# Reading a nanobody interface, mutation by mutation

The target is a thioesterase domain-containing protein from Streptococcus, possibly a single domain of it.

Target sequence: MSDNHLHEIRVFENFDMVSFEKGHVIVTTEVVDKSLNYYGFAHGGYIFTLCDQISGLVSISTGFDAVTLQSSINYLKSGKLGDTLLIDGRCVHDGRTTKVVDVTVTNQLKQEVAKATFTMFVTGKRKDD

Starting nanobody, numbered sequentially along the chain: QVQLQESGGGLVQAGGSLRLSCAASGGTVRPFLMAWFRQAPGKAREFAAGINTLRRTIDYEDSVKGRFTISRDNAKNTMYLQMNSLKPEDTAVYYCAAGWGLLYAILSSESSYKYWGKGTQVTVSS

Computed backbone of the complex, before any changes:
């Protein structure tokens, strides 16, 4: 019996890979109880973590490892329990030392839930397996 | 949806070898994480071996290290587990698991894997 007004934010794997192409990565996820904030909506930090991970994966899709240098995010609409979120990451600048990735998060009604931009700093070229 | 099918299980004498296969189908993108878990009668399912092709890492449970070798053939979209020097305590149902490792990529944790096979029985007689 806990009188805690904060929901625990949990890291867990609940995603489907839709597409993994050079400079363009798309995944989907469903908003579940574990991803909710205090107010019962998808936690802003949870959405940001998705965007950040997808930006890293977009960088990998271009053949390079990278780390996040800078980012900005706008939360445009609440994600609700049971929503299916589509996270679409696109490399919009494929530079030698930096890559810029735009990320759009939409719900099952194609409404924009969040939009973000990530500047990724290249740390190395990936070798083929 | 990714589907996983194990094969290669069976009955073997202690000290023998088996090679398990896990074929992945049904998806357009190959999973980055693949692993073998096993469940002995009356016990919880436990990690045996896993591979992360995105980070190029492999991990083994201590009890199988040096005896089991995990590998992957990307052209065939198939993961293998070579099991040598088998012991009666290796008797279990072996499950293939696969995932993406986007938010959670601990190879030894079941939480890393979204897709699971139905399992294949390995029985090691003394």

All structures and binding changes here are computed from predicted interfaces, not measured.

## 1. L102I

The binder's L102, in CDR3, rests against target F15, in a loop, and L57, on a helix. L102I keeps the side chain's size but moves its branch closer to the backbone.

Predicted binding is stronger, and this candidate becomes the current lead. I102 keeps both contacts, reaches target V27 and I54, and forms backbone hydrogen bonds with target E13 and Q53. Binder Y115 also gains a hydrogen bond to the target's F15 backbone. Isoleucine's shape probably suits this hydrophobic pocket and settles the surrounding loop.

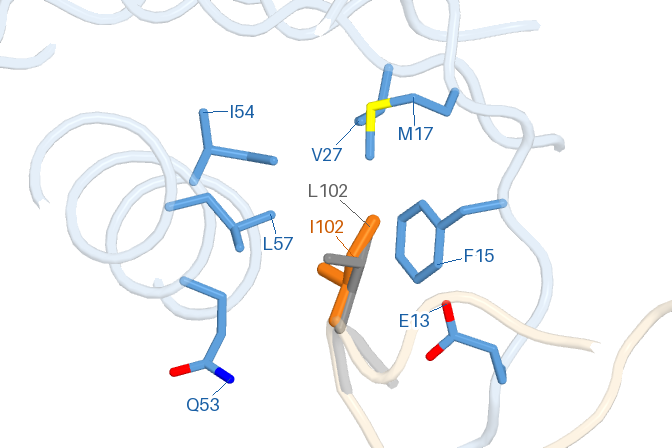
L102I among target E13, F15, V27, Q53, I54 and L57, with the old side chain gray, the new one orange and target residues blue. Dashes in these pictures mark polar contacts in a single prediction; a bond that most other predictions lack is treated as absent in the text.

## 2. T28I/F32W

Both mutations lie in CDR1. Binder T28 only grazes target V18, while F32 lies against M17 and F20 on a target strand.

The candidate underperforms badly in silico. I28 still only brushes V18, and W32 adds target L57 to the old contacts. Over in CDR3, however, I102 loses target V27 and its hydrogen bonds to E13 and Q53. The larger ring may crowd I102, which also leans on L57, although the two mutations cannot be judged separately.

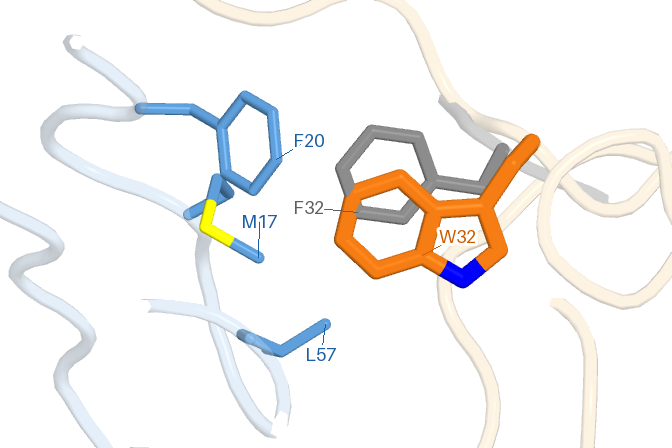
F32W beside target M17, F20 and L57.

## 3. I102L/S112N

This candidate restores leucine at binder position 102, where isoleucine fills the pocket of target F15, V27, I54 and L57. It also replaces S112, which has only a glancing contact with target E13.

Predicted affinity is much lower. L102 retains only L57, N112 finds no lasting partner, and binder L103 lets go of target E13 and F15. The result agrees with the preference for isoleucine in candidate 1, though S112N may add to the damage.

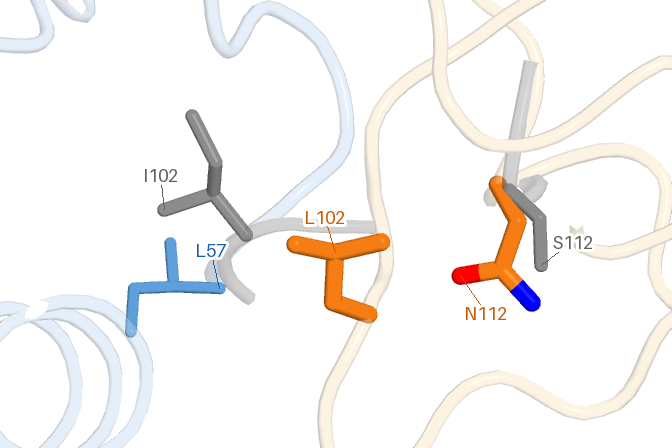
I102L/S112N near target L57, with the old binder laid onto the new pose.

## 4. L103I

Binder L103 nestles against target F15, T49 and L50 and makes a backbone hydrogen bond with E13. L103I applies the leucine-to-isoleucine swap one position further along CDR3.

The mutation is predicted to be harmful. I103 has no persistent contact with the target, and its neighbor I102 loses V27 and the hydrogen bonds to E13 and Q53. In this lead, branching next to the backbone at 103 seems to disturb how the loop sits.

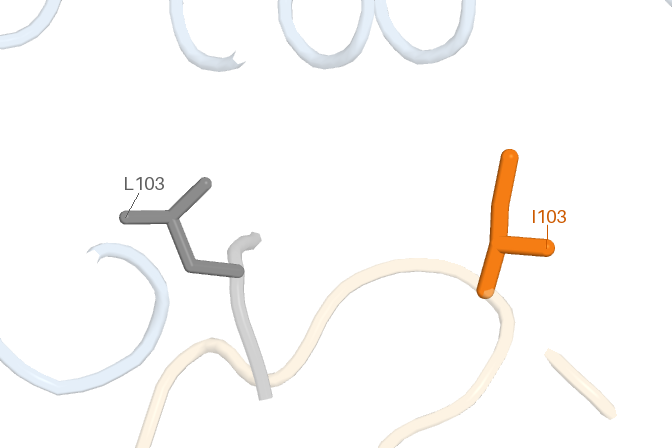
L103I, with the old binder laid onto the new pose.

## 5. R56W/W100F

In CDR2, binder R56 meets the target's C-terminal tail. It touches K127, hydrogen-bonds to that residue's backbone and forms a salt bridge with D129, while sitting near the like charge of R126. In CDR3, W100 covers target F15 and M17 and hydrogen-bonds to the F15 backbone.

Predicted binding is far weaker. The pose shifts, W56 keeps only the contact with K127, and F100 still covers F15 and M17 but lacks the hydrogen bond. Binder R30 picks up a salt bridge with D129, yet I102 loses target E13, F15 and V27. Phenylalanine has no ring NH to donate, which could matter, but either mutation might cause the shift.

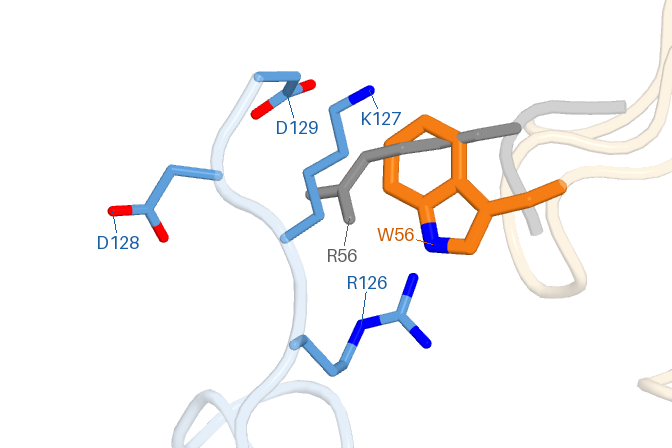
R56W beside target R126, K127, D128 and D129.

## 6. R56K

Here binder R56 alone changes. Lysine keeps the positive charge that arginine uses to pair with target D129, but offers fewer hydrogen-bond donors beside K127.

The swap is predicted to be harmless, with no real gain, so the current lead stays. K56 holds the hydrogen bond to the K127 backbone, while the salt bridge and the close approach to R126 both disappear. Losing an attraction and a repulsion together may balance out, or this tail may simply contribute little.

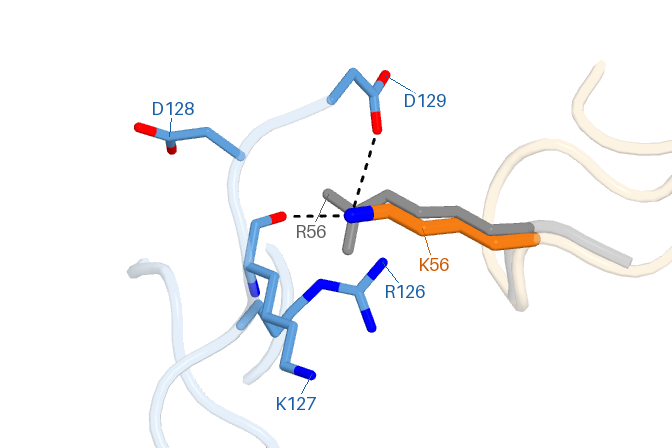
R56K beside target R126, K127, D128 and D129.

## 7. I102F

I102F puts an aromatic ring where the binder's isoleucine meets target F15, V27, I54 and L57.

This candidate underperforms the current lead in silico. F102 touches target F12 and Q53 instead of the pocket residues, and binder L103 loses E13, F15 and T49. The ring is probably too large or too flat for the pocket, so hydrophobicity alone is not enough.

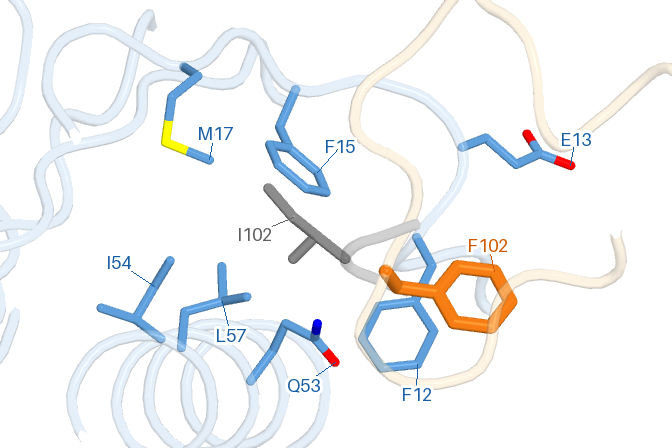
I102F among target F12, E13, F15, M17, Q53, I54 and L57.

## 8. V29M/Y104F

Binder V29, in CDR1, sits on target M17 and F20, and Y104, in CDR3, lies against target V11 and F12. V29M lengthens the first side chain, and Y104F removes the hydroxyl from the second.

Predicted affinity falls sharply. The complex cannot be modelled with confidence, so there are no reliable new contacts to explain the loss or assign it to either mutation.

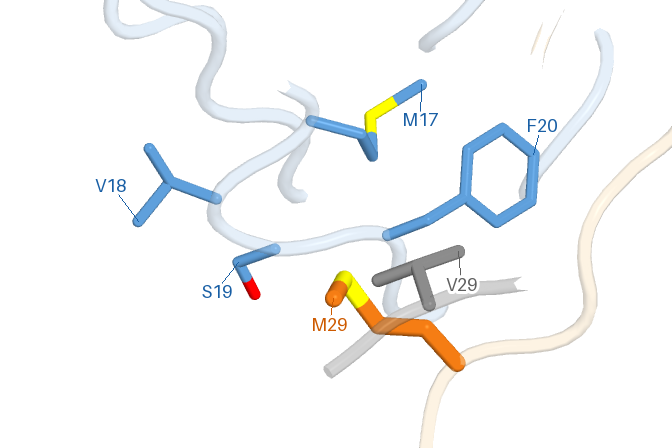
V29M near target M17, V18, S19 and F20.

## 9. Y115N

Binder Y115 hydrogen-bonds to target D16 and to the backbone of F15, where the target's loop runs into a strand. Asparagine is also polar, but much shorter.

Y115N is predicted to be very harmful. N115 makes no sustained target contact, and I102 again loses V27 and its hydrogen bonds to E13 and Q53. Tyrosine's reach appears necessary to tie down this edge of the interface, which may in turn steady the rest of CDR3.

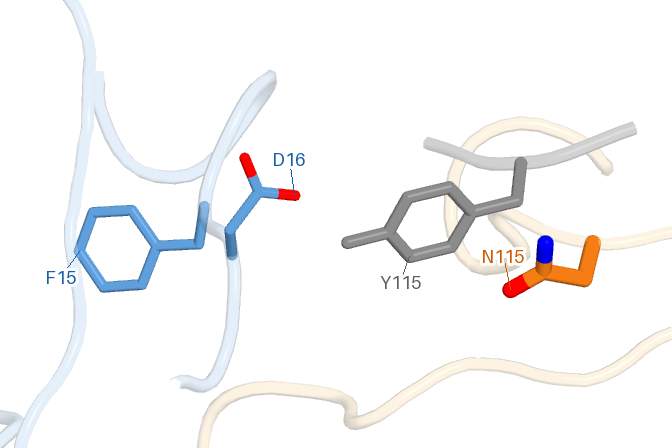
Y115N beside target F15 and D16.

## 10. V29Y/A105G

V29Y places a large aromatic residue where the binder's valine touches target M17 and F20. A105G removes a methyl group from a CDR3 position with no regular target contact.

The pair outperforms the current lead in silico and replaces it. Y29 stretches along target M17, S19 and F20 and hydrogen-bonds to E21, while G105 stays out of contact. Binder L103 moves from target T49 and L50 toward V11 and F12, and I102 gives up its hydrogen bond to Q53. Tyrosine plausibly helps by covering the strand and reaching an acidic partner, but glycine's flexibility may also contribute by letting CDR3 rearrange.

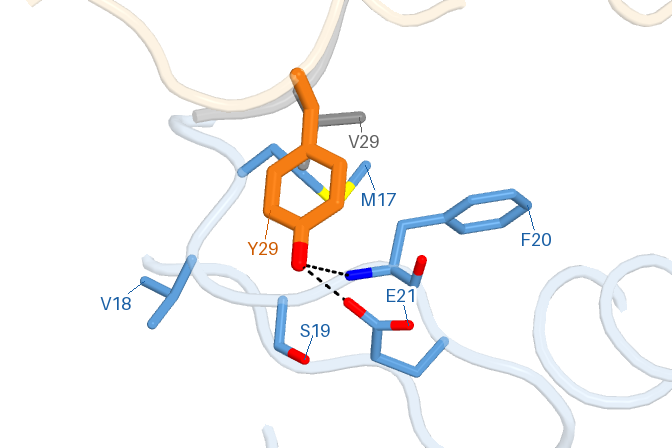
V29Y along target M17, V18, S19, F20 and E21.

## 11. L54Y/L103I

Binder L54, in CDR2, touches I60 on the target helix and makes a backbone hydrogen bond with R126. L103 now contacts target V11, F12 and Q53 and hydrogen-bonds to E13 through the backbone.

Predicted binding is much weaker. Y54 keeps I60 but loses the bond to R126, I103 retains only Q53, and binder F32 comes off target M17. The bulkier tyrosine may displace the binder, but L103I was unfavorable alone in the earlier lead, so the cause is uncertain.

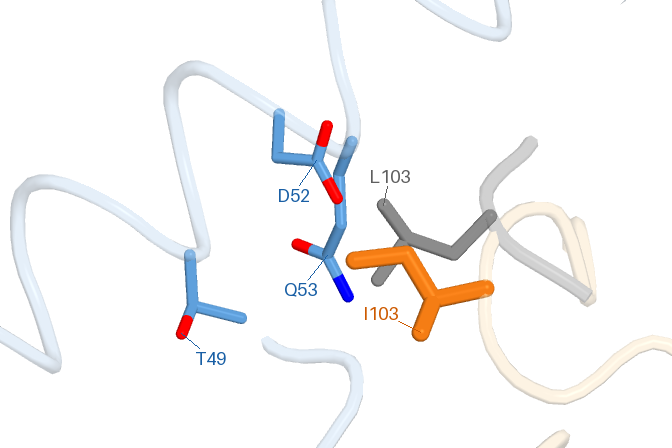
L103I near target T49, D52 and Q53, with the old binder laid onto the new pose.

## 12. T28K/L103I

T28K adds a positive charge at a CDR1 position that has no stable target contact in this lead. L103I again replaces the binder leucine that meets target V11, F12, E13 and Q53.

Predicted affinity is higher, making this the current lead. I103 contacts target V11, F15 and Q53 and keeps the hydrogen bond to E13. Binder I102 regains its bond to Q53, and Y29 now rests against target E21 as well. K28 only skims E21, though their opposite charges may attract. Neither mutation can take sole credit. Set beside candidates 4 and 11, the result suggests that isoleucine's fit at 103 depends on the rest of the binder.

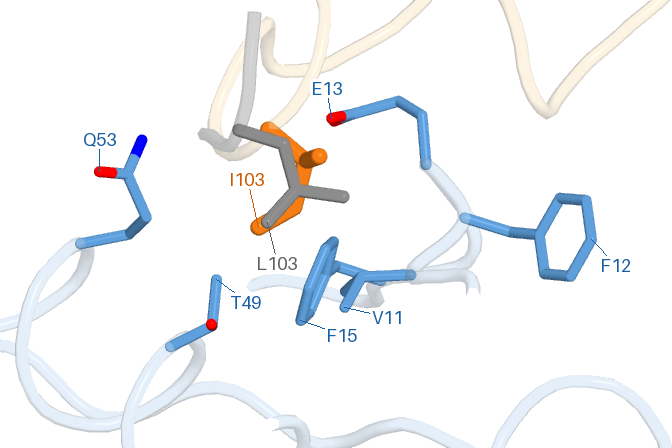
L103I among target V11, F12, E13, F15, T49 and Q53.

## 13. R56K

In this lead, binder R56 merely leans on target K127, without a salt bridge. R56K tests lysine in that setting.

Predicted binding is essentially unchanged, and the current lead keeps its arginine. K56 hydrogen-bonds to the backbone of target K127 and D128 and touches D129. As in candidate 6, rearranging these contacts has little effect, perhaps because the tail is mobile and exposed to water.

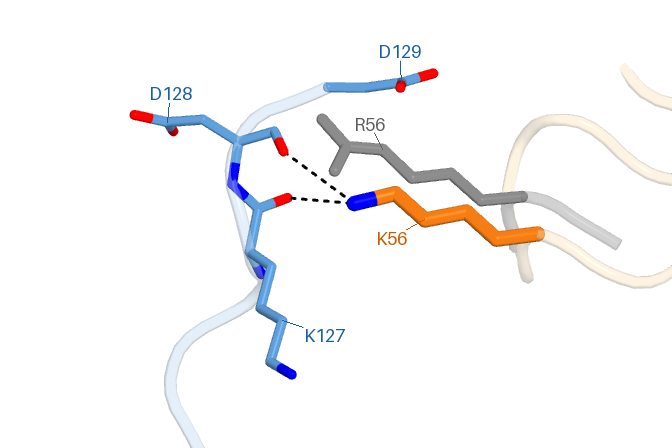
R56K beside target K127, D128 and D129.

## 14. I102N

I102N substitutes a polar side chain of similar size for the binder isoleucine lodged among target F15, V27, I54 and L57.

The candidate underperforms by a wide margin in silico. The pose changes, N102 touches only target F12, and binder W100 loses its hydrogen bond to the F15 backbone. Burying an amide among nonpolar residues is costly, which probably explains why asparagine leaves the pocket.

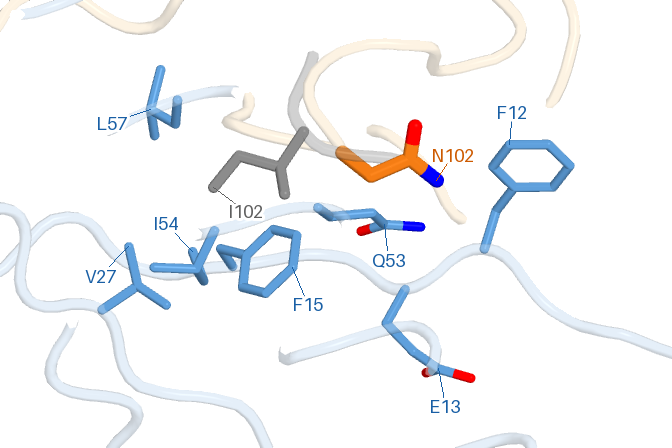
I102N among target F12, E13, F15, V27, Q53, I54 and L57.

## 15. W100Y/I103F

Binder W100 spans target F15 and M17 and hydrogen-bonds to the F15 backbone. I103 contacts target V11, F15 and Q53, with a backbone hydrogen bond to E13.

Together the mutations are predicted to be strongly harmful. Y100 keeps the nonpolar contacts but, like F100 in candidate 5, lacks the hydrogen bond. F103 keeps E13 and Q53 but trades V11 and F15 for target G56, and binder G101 loses its bond to E13. Both the loss of tryptophan and the extra bulk at 103 could be responsible.

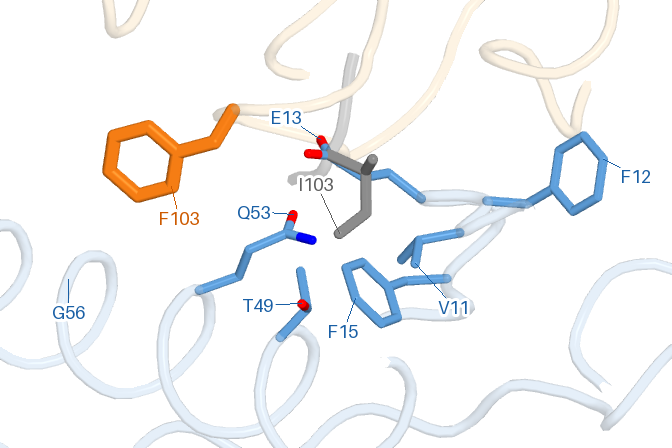
I103F among target V11, F12, E13, F15, T49, Q53 and G56.

## What this target asks of a binder

The best design is candidate 12, which carries T28K/V29Y/L102I/L103I/A105G. Its interface is modelled with confidence, and its predicted binding is far stronger than that of the starting nanobody.

Final sequence: QVQLQESGGGLVQAGGSLRLSCAASGGKYRPFLMAWFRQAPGKAREFAAGINTLRRTIDYEDSVKGRFTISRDNAKNTMYLQMNSLKPEDTAVYYCAAGWGIIYGILSSESSYKYWGKGTQVTVSS

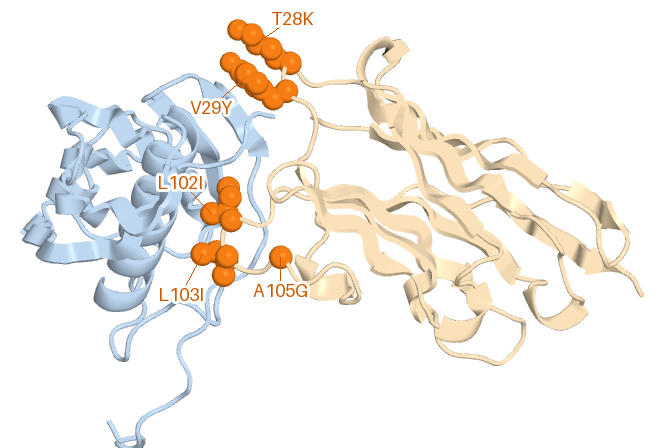
The final complex, with the target pale blue, the binder pale orange and side chains that differ from the start shown as orange spheres.

The predictions favor a CDR3 built around isoleucine at 102, filling the pocket of target F15, V27, I54 and L57. Leucine, phenylalanine and asparagine all fare worse there. Binder residues 101 to 104 make backbone hydrogen bonds with target E13, and position 103 suits leucine or isoleucine, depending on its surroundings.

Around this core, the predictions favor binder W100 and Y115, which both hydrogen-bond to the target's F15 backbone, while Y115 and K114 engage target D16. Along the target strand from M17 to E21, the preferred design uses aromatic side chains, Y29 and F32, with the tyrosine bonding to E21. In CDR2, L54 meets target I60 and R126, and position 56 accepts arginine or lysine.

The changes to avoid are a polar or aromatic residue at 102, a short side chain at 115, and anything that pulls CDR3 away from target E13 and F15. Larger rings at binder positions 32, 54, 56 and 103, and replacements for W100, are also suspect, although each appears only alongside another mutation.